The target is the heat shock protein HspQ from Planctomycetota.

Target sequence: MRKVEGDSMTGGDDEIFDDLPRFVPGQLVRHRRYGYRGVVVDFDMRCQADDDWYRSNRTQPDRDQPWYHVLADGSSAVTYAAESSLEDDVISAPVRHPVVDRFFEPFDSGAGRYDRNDQPWQGWMQS

Starting nanobody, numbered sequentially along the chain: QVQLQESGGGLVQAGGSLRLSCAASGYGINVNVMGWYRQAPGKEREFVAAIFSNGVTNYADSVKGRFTISRDNAKNTVYLQMNSLKPEDTAVYYCAAKTSSDRDTNYWGQGTQVTVSS

Structure prediction before any mutation:
């Protein structure tokens, strides 16, 4: 199997799908551009947003990478961000979000992360 | 440093079922995500399903509702239950894993052949 590692290829290469997601649900992340932090609740292996949403996105990151649903700290927002737009959060503090306790066990301060429970993610909750 | 061993492939009639297994082994490993990819002759390898150690799953659209991924964390083993198999599911199925300590590297198994006859 030929994996082109260390190649100087840049954005738009559709064969880069041979990689498993970098971020784990329950992990704390920070958005590289907008600076908010949050917790990953779920992900898609490629962007599932419709074309209208995607075209309105300022940065339009490559759709052909993992995209993550993030409960944004200090808000009721659920954001949708490409893997390339996220990095590890180093603050290791709980996320303040109205639905964090629905999808996660209590914050594990020793590990600096949440543990996902069995509640399925179906976008912003439908009840 | 991480070895992945697939098993369970074979020949099956359309509409039938197979269950694939993949065991991860290695010194001091902590596997945070495991999954399955497949490659049919003349086609590029494609994602099938993934499961994290915390039980969160994701599936390719082409297999949703027919395939189920599950995991035994104590054994570092992932399973793929494949139901309602179709000839287009014919492929070599590869197990993949990513460790907590090196999230930039996928480890790959050698693959197991699944052949679905019409």
């Amino acid at each position: 199997m030929r994996k082109v590692e260390g190649d100087s290829m840049t954005g738009g290469d559709d064969e880069i799908f041979d990689d498993l997601p970098r971020f784990v649900p329950g992990q704390l992340v920070r958005h590289r551009r907008y600076g908010y932090r949050g917790v990953v609740v779920d992900f898609d292996m490629r962007c599932q947003a419709d074309d209208d949403w995607y075209r309105s996105n300022r940065t339009q990151p490559d759709r052909d990478q993992p995209w993550y649903h993030v409960l944004a700290d200090g808000s009721s927002a659920v954001t949708y961000a490409a893997e390339s737009s996220l990095e590890d959060d180093v603050i290791s503090a709980p996320v303040r979000h109205p639905v964090v306790d629905r999808f996660f066990e209590p914050f594990d301060s020793g590990a600096g992360r949440y543990d996902r429970n069995d509640q399925p993610w179906q976008g912003w909750m439908q009840s | 440093q991480v070895q992945l061993q697939e098993s369970g492939g074979g020949l099956v009639q359309a509409g039938g079922s197979l269950r694939l297994s993949c065991a991860a082994s290695g010194y001091g490993i902590n596997v945070n995500v495991m999954g399955w990819y497949r490659q049919a002759p003349g086609k590029e390898r494609e994602f099938v399903a993934a499961i994290f150690s915390n039980g969160v799953t994701n599936y390719a659209d082409s297999v949703k509702g027919r395939f189920t991924i599950s995991r035994d964390n104590a054994k570092n083993t992932v399973y793929l239950q494949m139901n309602s198999l179709k000839p287009e599911d014919t492929a070599v199925y590869y197990c993949a894993a990513k460790t907590s300590s090196d999230r930039d590297t996928n480890y790959w198994g050698q693959g197991t052949q699944v052949t679905v006859s019409s």

All structures here, and all verdicts on how an edit affects binding, come from computation rather than measurement.

## Design 1

Problem: What do V31Y in CDR1 and S53H in CDR2 do to the starting nanobody?

Solution: Predicted binding is stronger, and this design becomes the template. Neither original residue contacts the target steadily. Y31 still does not, and H53 only grazes target V24. The binder shifts, bringing its W108 against target V4 and its F52 away from target F23. These contacts do not clearly explain the gain.

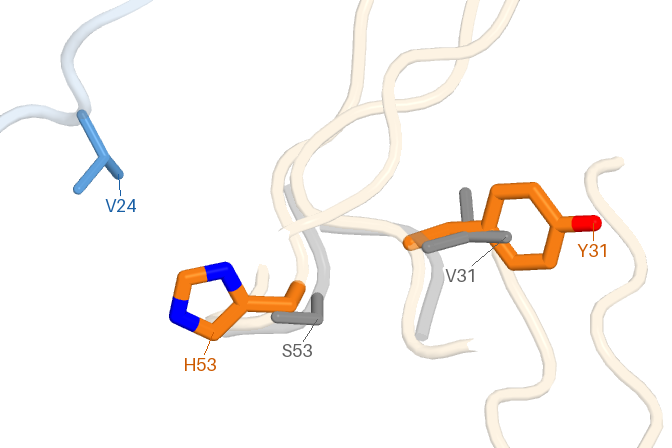
S53H and V31Y near target V24, with old side chains gray, new ones orange and target residues blue. These views use one predicted model apiece and draw its polar contacts as dashes; only those that persist from model to model count as bonds in the text.

## Design 2

Problem: How does the template respond to G55T in CDR2 with K98R and S100N in CDR3?

Solution: The modelled interface deteriorates sharply, leaving no reliable pose. In the template, K98 lies against target L20 and P21, while G55 and S100 have no lasting contact. Arginine keeps the charge, but its broad tip may fit poorly there. The edits cannot be judged separately.

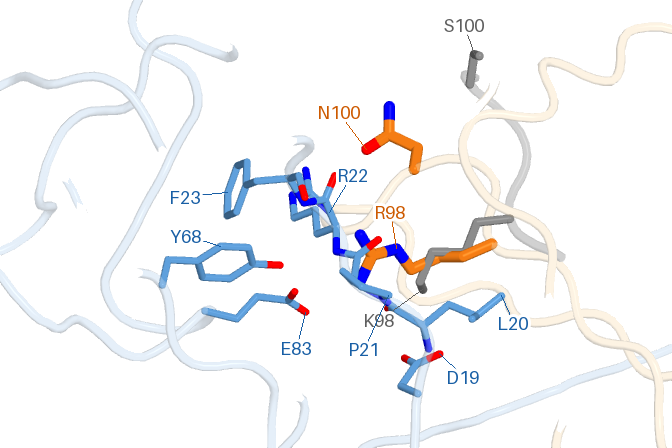
K98R and S100N overlaid on the template's pose, near target D19 to F23.

## Design 3

Problem: What happens with just G55T and K98R?

Solution: Predicted binding is again much weaker, and the binder cannot be placed with confidence. S100N is therefore not needed for the loss. Arginine may disturb the fit against target L20 and P21, or threonine may strain a CDR2 turn that relies on glycine's flexibility.

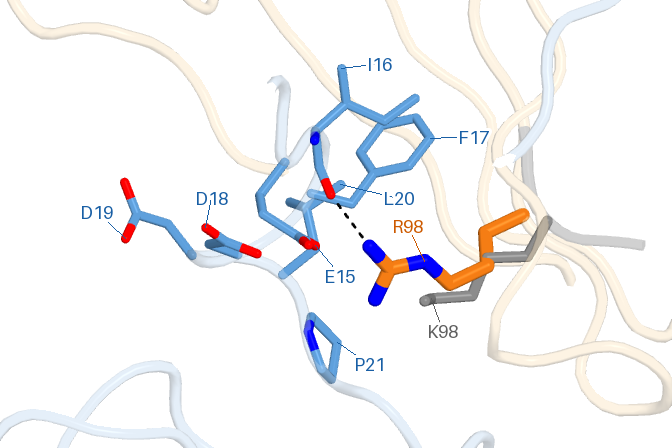
K98R beside target residues E15 to P21.

## Design 4

Problem: What is the effect of V33I in CDR1 with A97G in CDR3?

Solution: The pair comes out behind in the prediction. I33 keeps valine's contact with target L20 and also reaches P21, while G97, like alanine, only brushes L20. The binder moves, and its W108 leaves target V4. Glycine may loosen the base of CDR3, or the branched isoleucine may sit awkwardly.

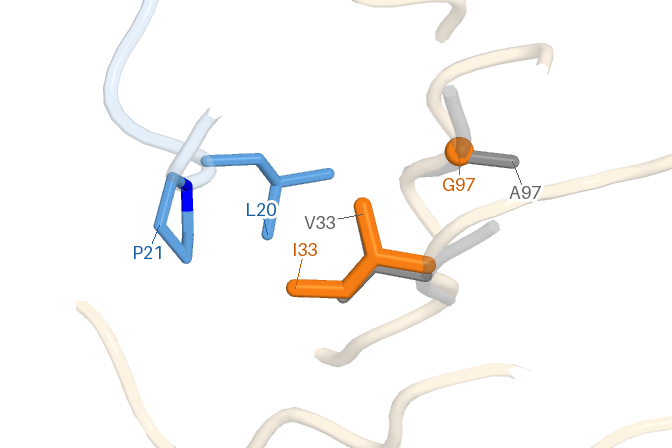
V33I and A97G with target L20 and P21.

## Design 5

Problem: How does V33N fare alongside N106R in CDR3?

Solution: Together they are predicted to weaken binding greatly, and no dependable pose emerges. In the template, V33 rests on target L20, and N106 lies against target D19 and L20, hydrogen bonding to the L20 backbone. A polar group at 33 and a long, charged one at 106 could each upset the hold on this leucine.

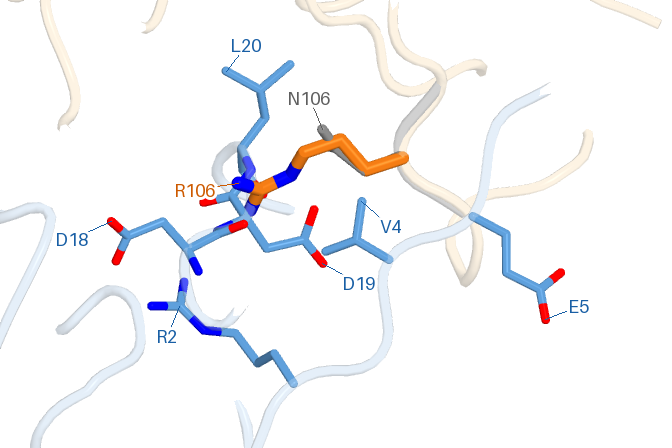
N106R overlaid on the template's pose, near target D18, D19 and L20.

## Design 6

Problem: What does the CDR1 edit M34K do alone?

Solution: It falls far behind in the prediction, with no convincing placement. M34 has no steady target contact, so the interface offers no direct explanation. This position usually points into a nanobody's core, where a charge could destabilize the structure supporting the loops.

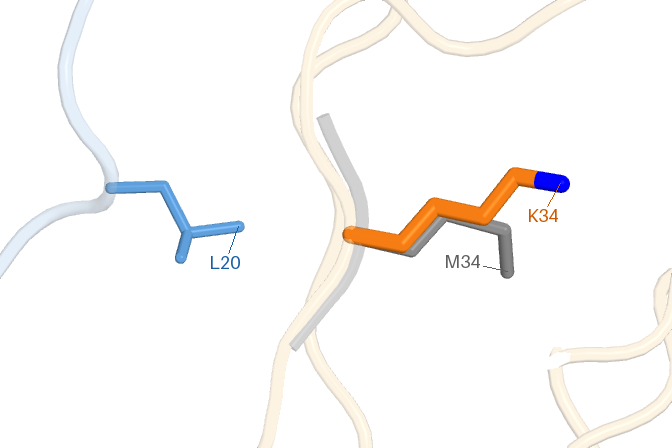
M34K overlaid on the template's pose, with target L20.

## Design 7

Problem: What if M34K is combined with K98R and S100N?

Solution: Predicted binding is far weaker than the template's, and the pose is unresolved. Of the replaced residues, only K98 sits against the target, at L20 and P21. Since M34K causes a large loss alone, this design says little about the CDR3 edits, except that they do not compensate.

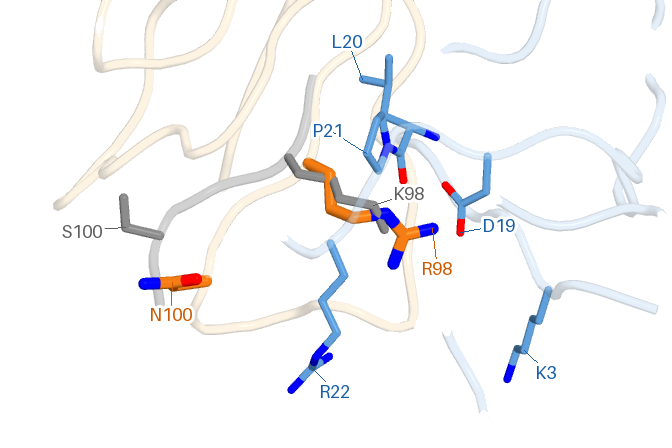
K98R and S100N overlaid on the template's pose, near target D19 to R22.

## Design 8

Problem: What follows from F52S and N54D in CDR2, plus R103G in CDR3?

Solution: The modelled interface improves, making this the new template. F52 covered target P21, V24, P25 and F43, whereas S52 just skims P25. N54 only grazed target V24 and P25, but D54 forms a salt bridge with target R113, lies against R116 and hydrogen bonds to its backbone, despite the like charge of nearby D115. G103 gives up a salt bridge with target D88 but removes a positive charge beside target R22.

The binder resettles: its V33 reaches target P21, its A50 meets F43, and its K98 trades contact with P21 for a hydrogen bond to the L20 backbone. Better charge matching plausibly contributes, though no edit is isolated.

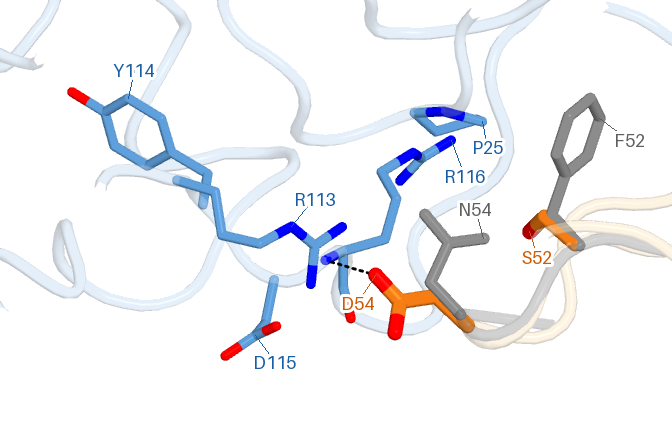
N54D and F52S in the new pose, with target P25 and R113 to R116.

## Design 9

Problem: How does the template take N32Q in CDR1, H53D and K98I?

Solution: Predicted binding is much weaker, with no trustworthy pose. In the current template, N32 touches target V24, H53 hydrogen bonds to target R113, and K98 both lies against target L20 and bonds to its backbone. Isoleucine lacks lysine's reach and polar tip, which may matter, but the other edits could share responsibility.

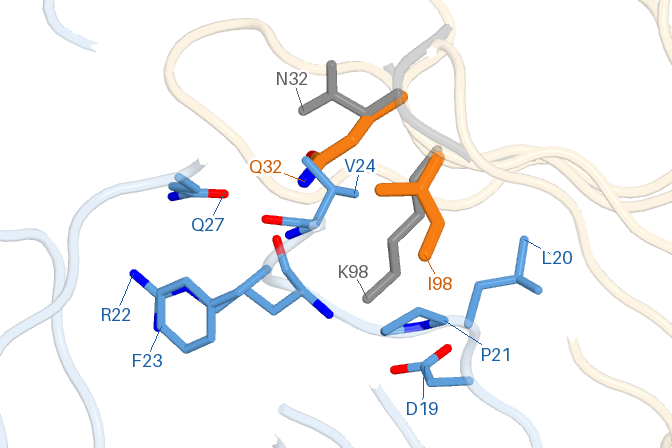
K98I and N32Q overlaid on the template's pose, near target D19 to V24.

## Design 10

Problem: What does N58S in CDR2 change?

Solution: This edit alone is predicted to weaken binding severely, leaving the pose uncertain. N58 rests against target F43 and hydrogen bonds to its backbone. Serine is also polar, but is probably too short to do both jobs at this strand.

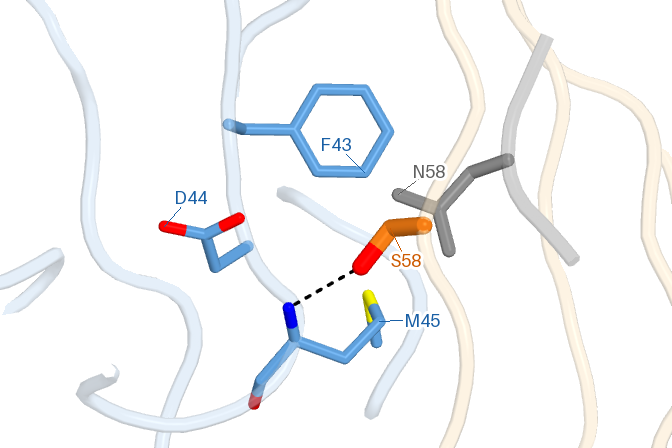
N58S beside target F43, D44 and M45.

## Design 11

Problem: How does N106H compare with the template?

Solution: The modelled interface deteriorates markedly. N106 lies along target D19 and L20 and bonds to the L20 backbone, while H106 keeps no steady contact. The pose shifts, parting binder A96 from target L20 and breaking the salt bridge from binder D104 to target R22. The small amide appears to position CDR3 in a way the ring cannot.

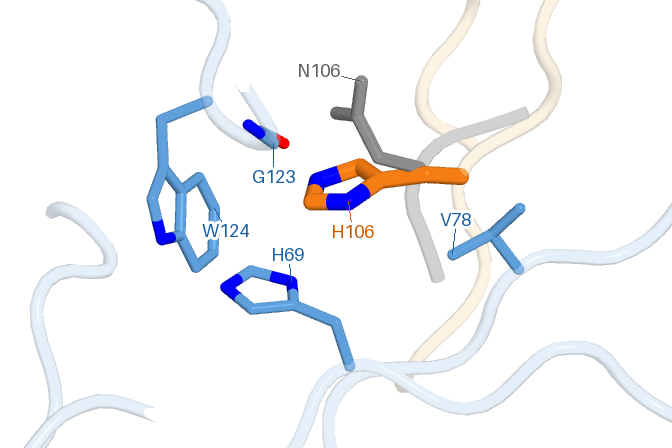
N106H in the new pose, with target H69, V78, G123 and W124.

## Design 12

Problem: What is the result of V33M?

Solution: It comes out ahead in the prediction and is carried forward as the template. V33 touches target L20, P21 and V24, and methionine keeps these while extending to F43. Its long, flexible, unbranched side chain seems suited to a hydrophobic patch where the target's loop meets its strand.

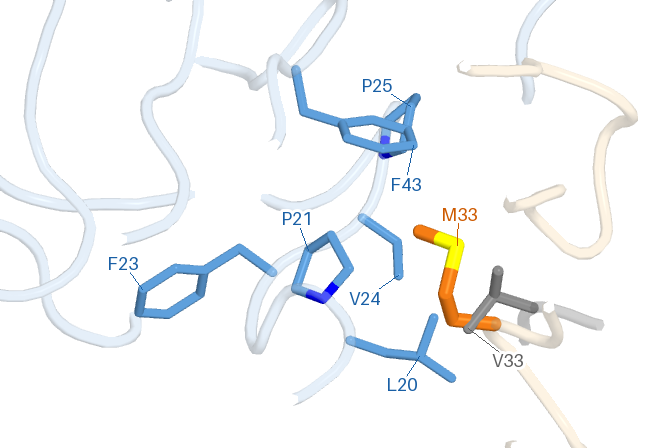
V33M among target L20, P21, V24 and F43.

## Design 13

Problem: What happens when K98T is made on this template?

Solution: Predicted binding drops steeply, and no firm pose is found. Threonine is short and branched, so it probably cannot reproduce lysine's contact with target L20 and its bond to that backbone. With no accompanying edit, this is direct evidence that position 98 matters in the model.

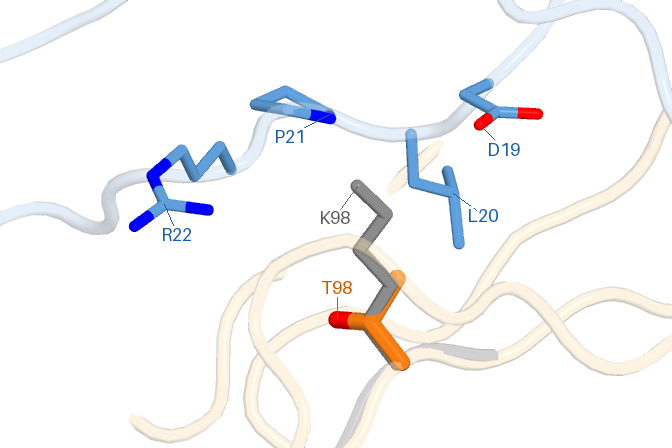
K98T overlaid on the template's pose, near target D19 to R22.

## Design 14

Problem: How do the tyrosine edits M33Y, M34Y and K98Y perform?

Solution: They land far behind in the prediction, without a credible pose. In the template, M33 fits among target L20, P21, V24 and F43, K98 holds L20, and M34 only skims it. Rigid rings may crowd this area or the nanobody's core, though their separate effects are unknown.

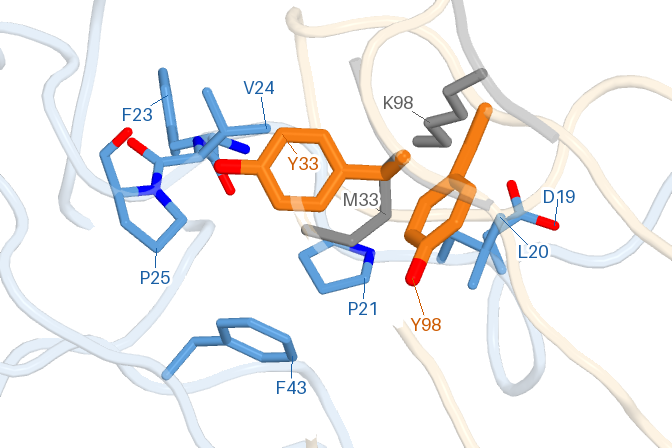
M33Y and K98Y overlaid on the template's pose, near target L20, P21, V24 and F43.

## Design 15

Problem: What comes of pairing N32E with D54Y?

Solution: Predicted binding is much weaker. E32 keeps asparagine's contact with target V24 and adds a salt bridge to R113. Y54 replaces a like-charge approach to target D115 with a hydrogen bond and still touches R116, but loses aspartate's bond to the R116 backbone. Binder W108 also gains contact with target D18. The lost bond may matter, but these mostly favorable changes leave the large decline unexplained.

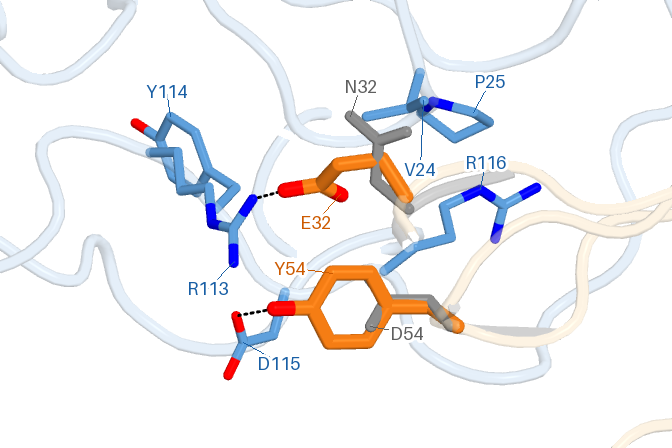
D54Y and N32E with target V24, P25 and R113 to R116.

## Design 16

Problem: Where do H53D, N58H and G103W leave the design?

Solution: The modelled interface deteriorates substantially. D53 forms a salt bridge with target R113, which histidine now only brushes, and binder D54 pairs with it too. H58 retains asparagine's hold on target F43 and adds a hydrogen bond to D42. W103 lies against target R22, which glycine hardly reached.

However, binder A50 leaves target F43, binder K98 moves against target R22 and loses its L20 backbone bond, and binder D104 loses its salt bridge with R22. The new contacts may come at the expense of more valuable ones.

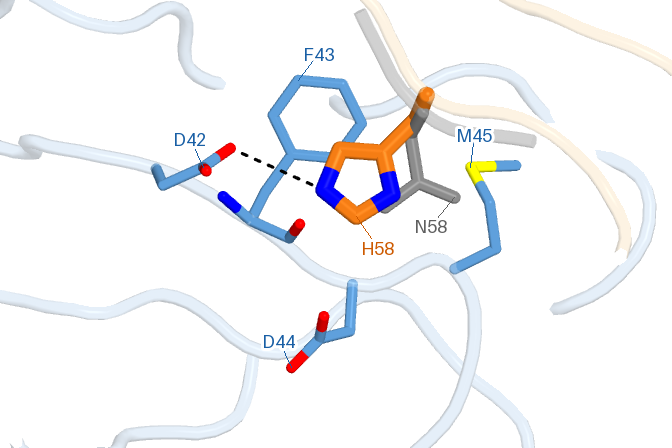
N58H beside target D42 to M45.

## Design 17

Problem: What does M33G do by itself?

Solution: It is predicted to weaken binding drastically, and the binder has no assured placement. Glycine removes the side chain that spans target L20, P21, V24 and F43. The likely result is an unfilled hydrophobic space, consistent with methionine's predicted advantage over valine.

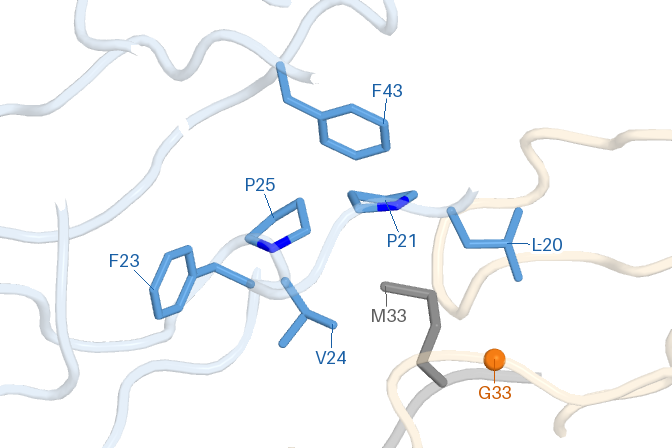
M33G among target L20, P21, V24 and F43.

## Design 18

Problem: What if S52F and H53S restore the starting residues while N106T is added?

Solution: This combination trails far behind in the prediction and yields no reliable pose. In the template, S52 only grazes target P25, and H53 only grazes target V24, R113 and D115. N106 touches target D19 and bonds to the L20 backbone. Threonine may miss that bond, or phenylalanine may no longer fit beside binder M33.

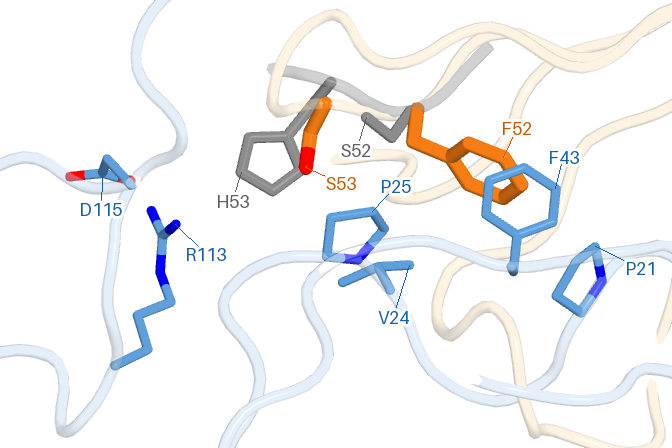
S52F and H53S overlaid on the template's pose, near target P25, F43, R113 and D115.

## What the target wants

The best design overall is design 12, which carries V31Y, V33M, F52S, S53H, N54D and R103G. Its modelled interface is confident, and its predicted binding is much stronger than the starting nanobody's.

Final sequence: QVQLQESGGGLVQAGGSLRLSCAASGYGINYNMMGWYRQAPGKEREFVAAISHDGVTNYADSVKGRFTISRDNAKNTVYLQMNSLKPEDTAVYYCAAKTSSDGDTNYWGQGTQVTVSS

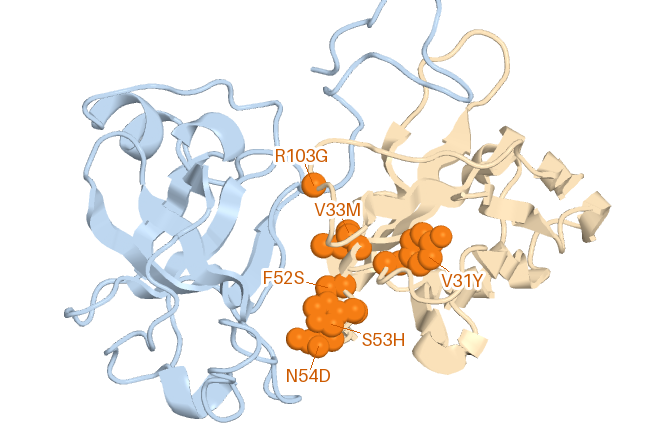
The final complex, with the target pale blue, the binder pale orange and side chains that differ from the start as orange spheres.

The predictions favor a flexible hydrophobic side chain, methionine, at binder position 33 to span target L20, P21, V24 and F43. Around it they favor hydrogen bonds to the target's backbone: binder K98 and N106 to L20, and binder N58 to F43. A single substitution at any of these last positions brings a large predicted loss. Binder Y37 also bonds to the backbone from D18 to L20, though it is never varied.

At the edges, binder D104 pairs with target R22, binder R45 with target D13, and binder D54 bonds to the R116 backbone. Small residues at 52 and 103 and aspartate at 54 are favored as a group.

The predictions argue against lysine at 34, glycine at 33, shorter side chains such as serine at 58 or threonine at 98, and histidine at 106. They also caution against collecting new salt bridges at target R113 while giving up established backbone bonds.